Mutating a minibinder against a bacterial 2-iminobutanoate/2-iminopropanoate deaminase

The target, a bacterial 2-iminobutanoate/2-iminopropanoate deaminase: MTIERLAGDARGRSRAVAYEGRVYTVATAADTTLDIAGQTAQTLAVIDRNLTDCGSNRTRILSATVYLVDITRKSEMDSVWNDWIGPDNWPQRACVGAALHGDTVVEITIVAAR

The starting binder, 74 residues long: MVERSSDGRGARVKAKYNGRTFKIPLYLTKDGKLLVFVNDMDTLKMGFAVLNAEQAREFAEAALEFAEKVRESR

Predicted complex (target, then binder):
């Protein structure tokens, strides 16, 4: 049984890890000049790529945690998330306020089935 | 058909093509840009663009021009 690791650009961490039928990934937006809606969209596009590269996809997400710098703007993130996730395959999800690095305003960590 | 958000900041178009479902959301960002998505709900791929005011106007003008050409062939 093998841990599969997809390398990213960051030192000391993988962009995705797969083990025993599950995929673990986290993303933020590369362009932090974007408003929360744009950063959410870019983050979700990265998540799509990471899941696909591990043989998964957004319909197989089990758990998501959304970290927002400004929790009072959750609805702006939700507008993008809800259009992205669609009507059927909703994961369990938490959305919480947290300090994030630099000008990042949203970070999303994902566990999906493979 | 177009669904609009109650806050006036979003709209979405649902389209079908060759048995595939697409969602095309538009979202007016708080920093004054137009966020445009194409979500292919069957292949689960998404692309998006962020348009400034000039780019948004040009996009809308082109879309309307082509839509009117379809009506003219009716």
């Amino acid at each position: 049984m093998t841990i599969e690791r997809l390398a990213g650009d960051a030192r000391g961490r993988s962009r995705a890890v797969a083990y025993e039928g599950r995929v673990y990934t986290v993303a933020t937006a590369a362009d932090t000049t974007l408003d929360i809606a744009g950063q959410t969209a870019q983050t979700l596009a990265v998540i799509d790529r990471n899941l696909t590269d591990c043989g998964s996809n957004r319909t197989r997400i089990l758990s998501a945690t959304v970290y927002l710098v400004d929790i009072t703007r959750k609805s702006e993130m939700d507008s993008v998330w809800n259009d992205w996730i669609g009507p059927d395959n909703w994961p369990q999800r938490a959305c919480v306020g947290a300090a994030l690095h630099g000008d990042t305003v949203v970070e999303i960590t994902i566990v999906a089935a493979r | 058909m177009v669904e609009r958000s109650s806050d006036g900041r979003g709209a979405r178009v649902k389209a079908k093509y060759n048995g595939r479902t697409f969602k095309i959301p538009l979202y007016l960002t708080k920093d004054g840009k137009l966020l445009v998505f194409v979500n292919d709900m069957d292949t689960l791929k998404m692309g998006f663009a962020v348009l400034n005011a000039e780019q948004a106007r040009e996009f809308a003008e082109a879309a309307l021009e082509f839509a009117e050409k379809v009506r003219e062939s009716r």

The site is mostly helical. Target A37, A41, L44, A45, V80 and W84 form a nonpolar surface, bordered by acidic D35, E76 and D83 and a loop carrying R58. The binder meets it with four strands and their loops. All structures and binding effects here are predictions and may be mistaken. Each variant is built on the best design so far, the incumbent, and compared with it.

The first variant, S5→A, leaves predicted binding about the same. Neither serine nor alanine makes a lasting target contact from this binder loop, and the starting design remains the incumbent.

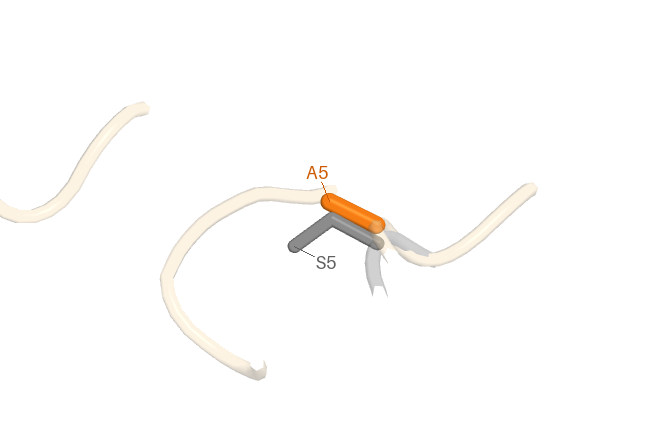
S5→A, with the old side chain gray and the new one orange; target residues, blue in close-ups, are too distant to appear here. Only one of the repeated predictions is pictured each time, with dashes for its possible hydrogen bonds; the discussion ignores those that don't recur across predictions.

N39→Y with M46→E makes predicted binding weaker. Binder N39, on strand 3, hydrogen-bonds to target R58, while M46, on strand 4, lies against target L44, A45 and W84. The variant cannot be placed reliably and is dropped. Burying a carboxylate could be costly, as could crowding in a ring, but the pair does not separate these effects.

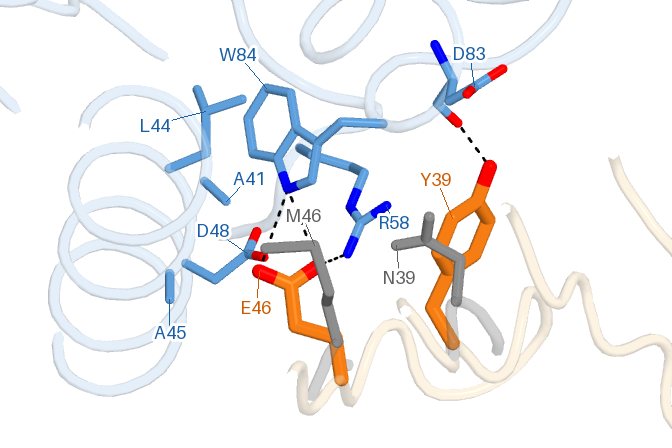
N39→Y and M46→E among target A41, L44, A45, D48, R58, D83 and W84.

P25→A brings a large predicted gain and becomes the incumbent. The proline on binder strand 2 rests against target D83, which alanine only grazes. Elsewhere, binder F37 gains contact with target D83 and W84, and binder F48 with target L34. Proline lacks a backbone NH and fits strands poorly, so removing it probably lets the sheet settle better against the helices.

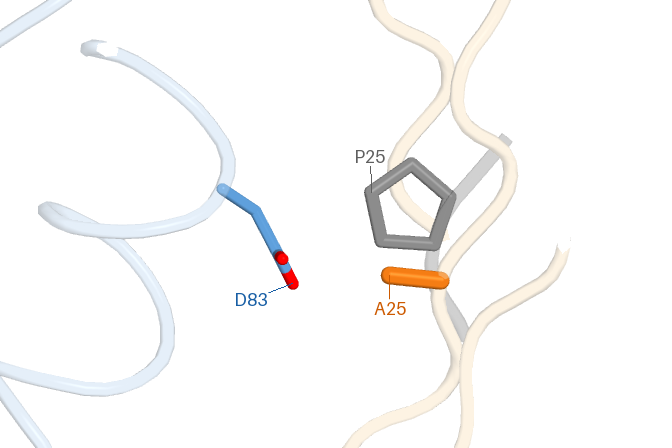
P25→A beside target D83.

With Y27→L, predicted affinity decreases. In the incumbent, this strand 2 tyrosine covers target S79 and V80 and hydrogen-bonds to D83 and the S79 backbone. Leucine keeps the packing but can make neither bond, and the backbone bond between binder K30 and target D35 also goes. The missing polar contacts are the likely cost, and tyrosine stays.

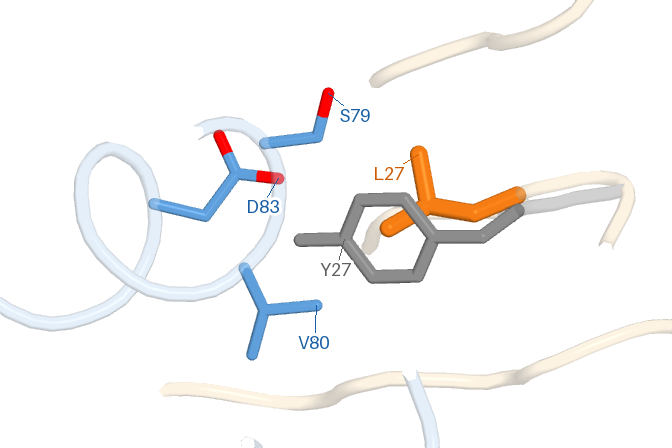
Y27→L with target S79, V80 and D83.

R12→E produces a large predicted loss. The arginine on binder strand 1 lies along target D83 and forms a salt bridge with it, whereas the glutamate variant has no dependable docking arrangement. Presumably attraction has become repulsion. R12 is retained.

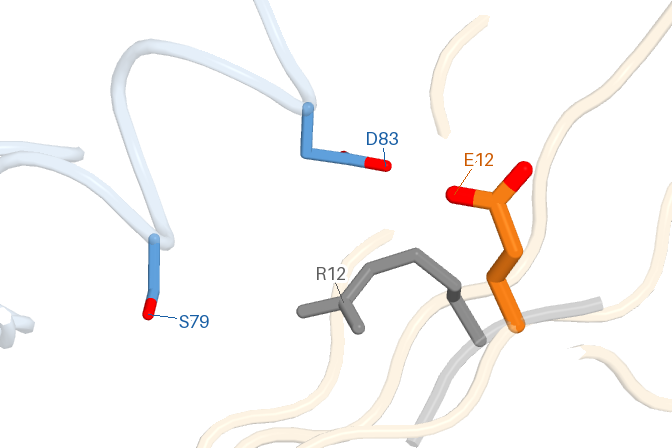
R12→E near target S79 and D83.

Predicted binding is weaker with T29→N. Both side chains contact target D35 from strand 2, but nearby binder D31 loses its packing and backbone hydrogen bond there. Relief of the like-charge approach between those aspartates, and a new contact from binder Y27 to target A37, apparently do not compensate. Threonine, a good strand former, may hold the following loop better, and it stays.

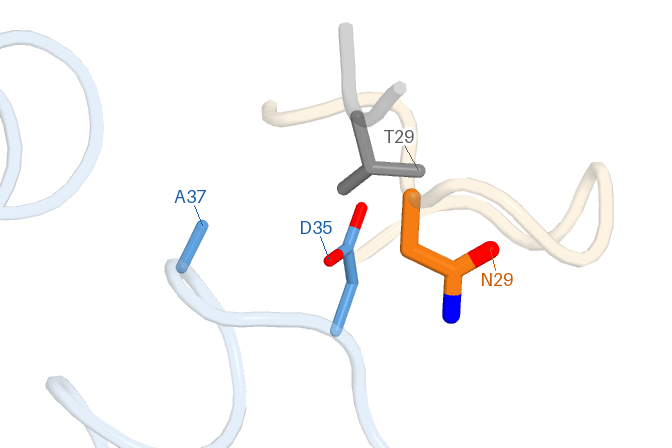
T29→N with target D35 and A37.

Binder L44→M decreases predicted affinity. The leucine, on strand 4, sits against target N57, R58 and T59, with a backbone hydrogen bond to R58. Methionine keeps that bond but gives up N57. Binder F48 also leaves target L34, although binder K23 gains contact with target D83. The branched leucine seems to fit this loop better and is kept.

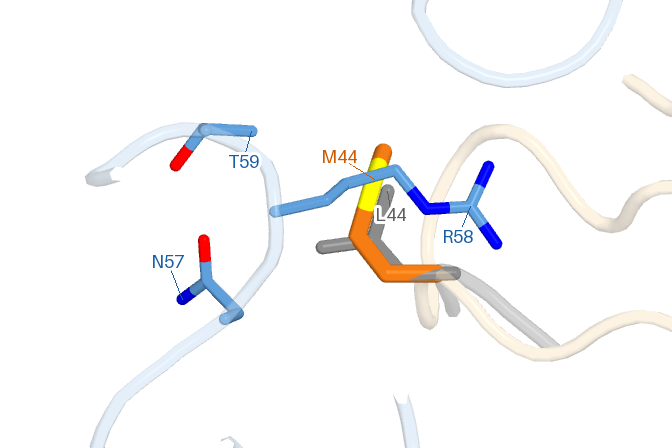
Binder L44→M against target N57, R58 and T59.

For N39→W, predicted binding is much weaker. The incumbent's asparagine hydrogen-bonds to both target R58 and the backbone of D83, and with tryptophan no convincing complex emerges. An indole is probably too large for this polar spot and cannot reproduce the amide's pairing of donor and acceptor. The incumbent stands.

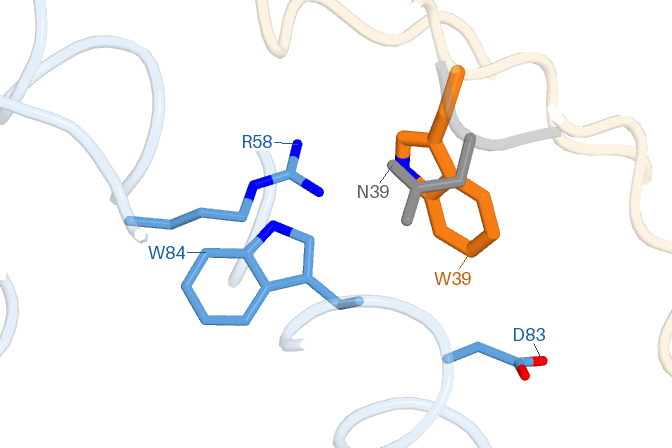
N39→W with target R58, D83 and W84.

Combining Y27→F with V50→S gives a large predicted loss. Phenylalanine contacts target S79, V80 and D83 but lacks tyrosine's hydrogen bonds. On strand 4, valine and serine alike only brush target L34. The missing hydroxyl may matter, yet leucine also lacked it and cost less, so the contacts do not explain the size of the loss. Serine might also destabilize the strand. Neither mutation is kept.

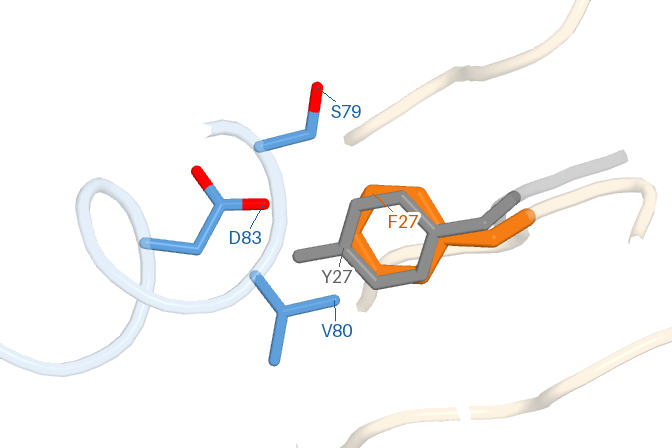
Y27→F beside target S79, V80 and D83.

R12→K together with Y27→T weakens predicted binding. Lysine preserves the salt bridge to target D83 without arginine's packing. Threonine hardly reaches target S79 and loses the ring's other contacts, while binder F48 parts from target L34. Either mutation could contribute, and both are discarded.

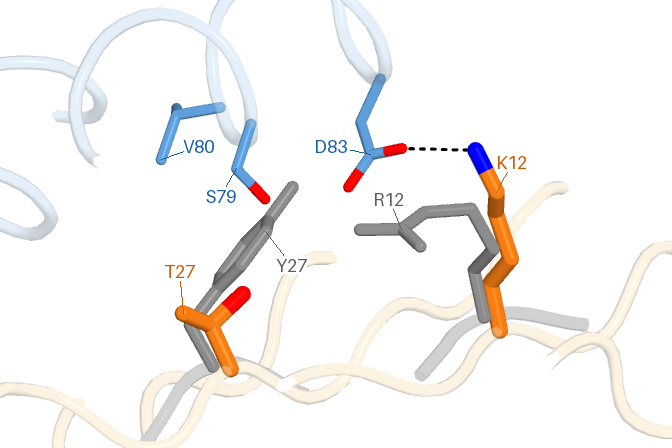
R12→K and Y27→T with target S79, V80 and D83.

With K30→H and L35→I, predicted affinity increases, and both enter the incumbent. The binder's loop lysine sat close to target R73, a like charge. Histidine, probably mostly neutral, keeps the packing there and the backbone bond to target D35 while hydrogen-bonding to R73 and E76. On strand 3, isoleucine touches target A37 as leucine did. Binder S5 and D7 gain hydrogen bonds to target S79 and S75 respectively, and binder R9 meets target E76. In exchange, binder Y27 loses its bond to the S79 backbone, and binder D31 its bond and packing with D35. Histidine offers the more obvious explanation, but its share is not isolated.

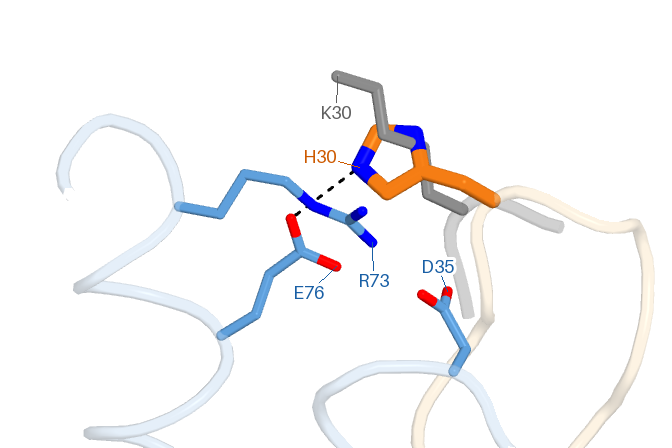
K30→H among target D35, R73 and E76.

H30→K paired with binder L44→D sharply decreases predicted affinity, so the incumbent is unchanged. Histidine had bonded to target R73 and E76, and leucine had covered target N57 to T59, but the variant's position is too uncertain to assign contacts. Since earlier designs docked with K30, suspicion falls mainly on aspartate, a short, charged replacement for a nonpolar contact.

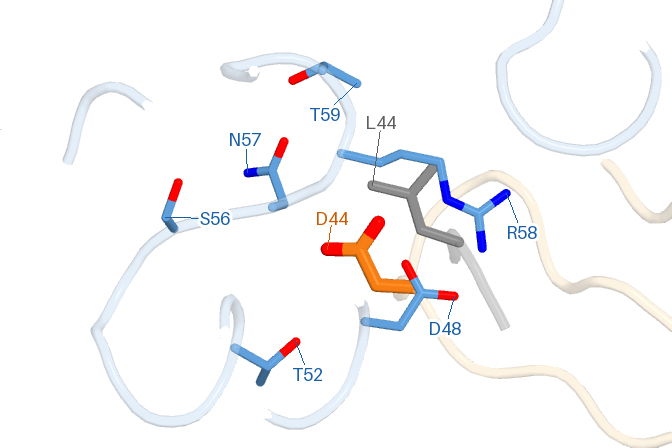
Binder L44→D near target D48, T52, S56, N57, R58 and T59.

N39→W, made on the present incumbent, again causes a large predicted loss. Here asparagine bonds to target R58 and the backbones of both D83 and W84, and tryptophan once more leaves the complex ill-defined. The same result in two backgrounds suggests a local problem of fit, and N39 stays.

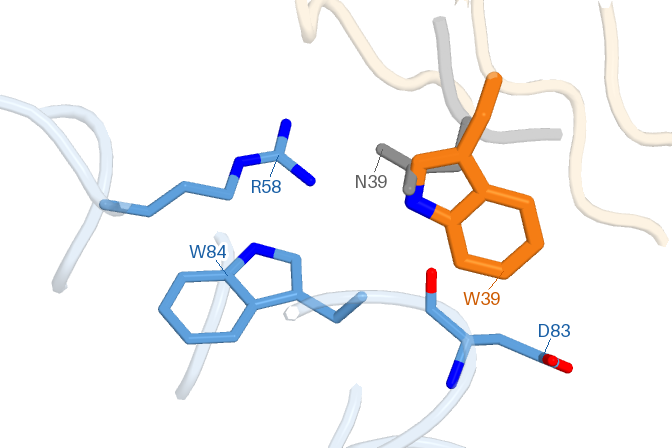
N39→W beside target R58, D83 and W84.

M41→F makes predicted binding stronger and is carried forward. The methionine, in a binder loop, only skims target D83, W84, I85 and G86, whereas phenylalanine settles against G86. Glycine leaves its backbone exposed, which plausibly suits a flat, rigid ring better than a flexible chain.

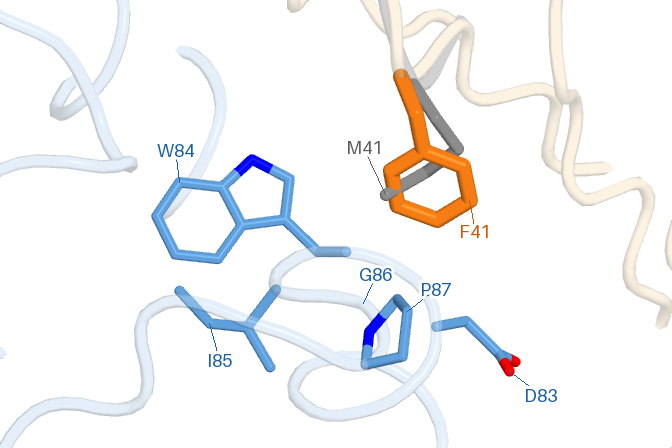
M41→F with target D83, W84, I85, G86 and P87.

With I35→D and M46→H, predicted binding is far weaker. In the incumbent, I35 covers target A37, and M46 fits among target A41, L44, A45 and W84. The variant finds no well-defined placement and is dropped. Both mutations put polar groups against nonpolar surface, so either or both could be responsible.

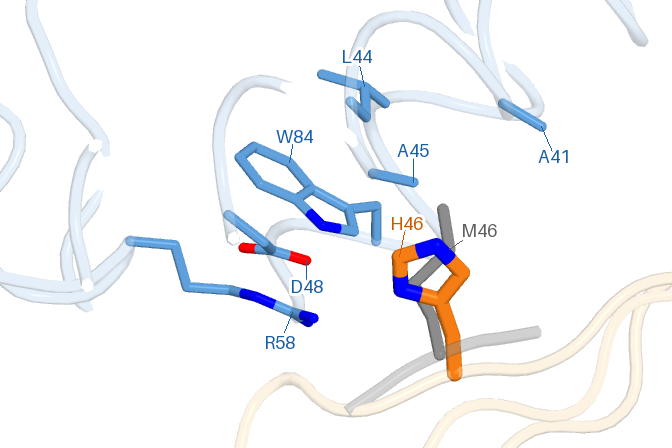
M46→H, laid onto the earlier design's pose, with target A41, L44, A45, D48, R58 and W84.

N39→Y on its own greatly decreases predicted affinity. Where asparagine linked target R58 with the D83 and W84 backbones, tyrosine yields no trustworthy complex. As with tryptophan, the ring probably cannot fit the space or supply those bonds, and the incumbent holds.

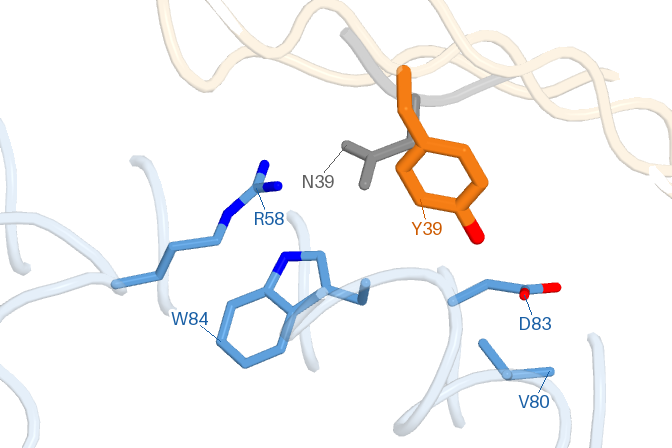
N39→Y near target R58, V80, D83 and W84.

M46→Y results in a large predicted loss and is not kept. Tyrosine retains methionine's contacts with target A41, L44, A45 and W84 and even adds hydrogen bonds to the A41 and A45 backbones, while binder H30 loses its packing against target D35. These contacts do not explain so large a drop. The ring may be too bulky, or its hydroxyl poorly rewarded by carbonyls already bonded within a helix.

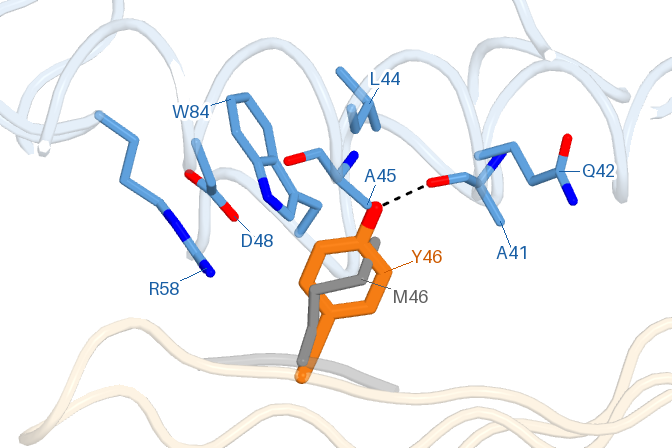
M46→Y among target A41, Q42, L44, A45, D48, R58 and W84.

The best design carries P25→A, K30→H, L35→I and M41→F, and its predicted binding is much stronger than at the start, with a confidently modelled interface. Its sequence: MVERSSDGRGARVKAKYNGRTFKIALYLTHDGKLIVFVNDFDTLKMGFAVLNAEQAREFAEAALEFAEKVRESR

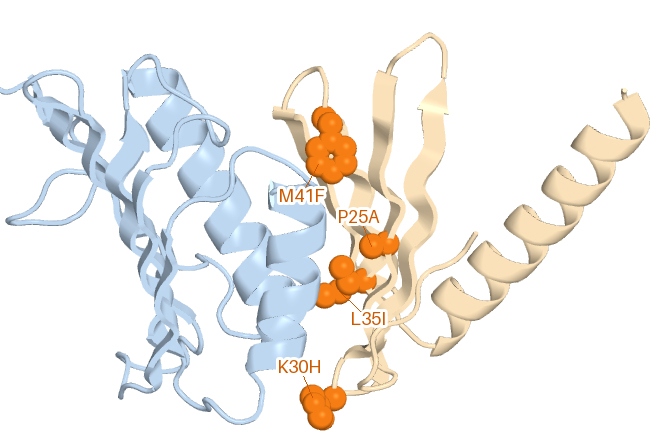
The final complex, with the target pale blue, the binder pale orange and the side chains that differ from the start as orange spheres.

The predictions favor a binder that meets this target's nonpolar surface with well-fitted hydrophobic side chains. Binder I35 lies over target A37, F37 over W84, M46 among A41, L44, A45 and W84, and F48 over L34, A41 and Q42. At the margins, they favor leucine at binder position 44 against the target's R58 loop, phenylalanine at 41 against G86, threonine at 29 beside D35, and alanine over proline at 25.

The polar rim appears to want specific partners. Target D83 takes salt bridges from binder R12 and K23 and a hydrogen bond from Y27, while the small amide of binder N39 links target R58 to the D83 and W84 backbones. Histidine at binder position 30 seems to suit target R73 and E76, though its predicted gain came together with I35. The binder changes to avoid are an acid at 12, large rings at 39, tyrosine at 46 and replacement of Y27. On the less direct evidence of paired mutations, acids at 35 and 44 and polar side chains at 46 are also disfavored.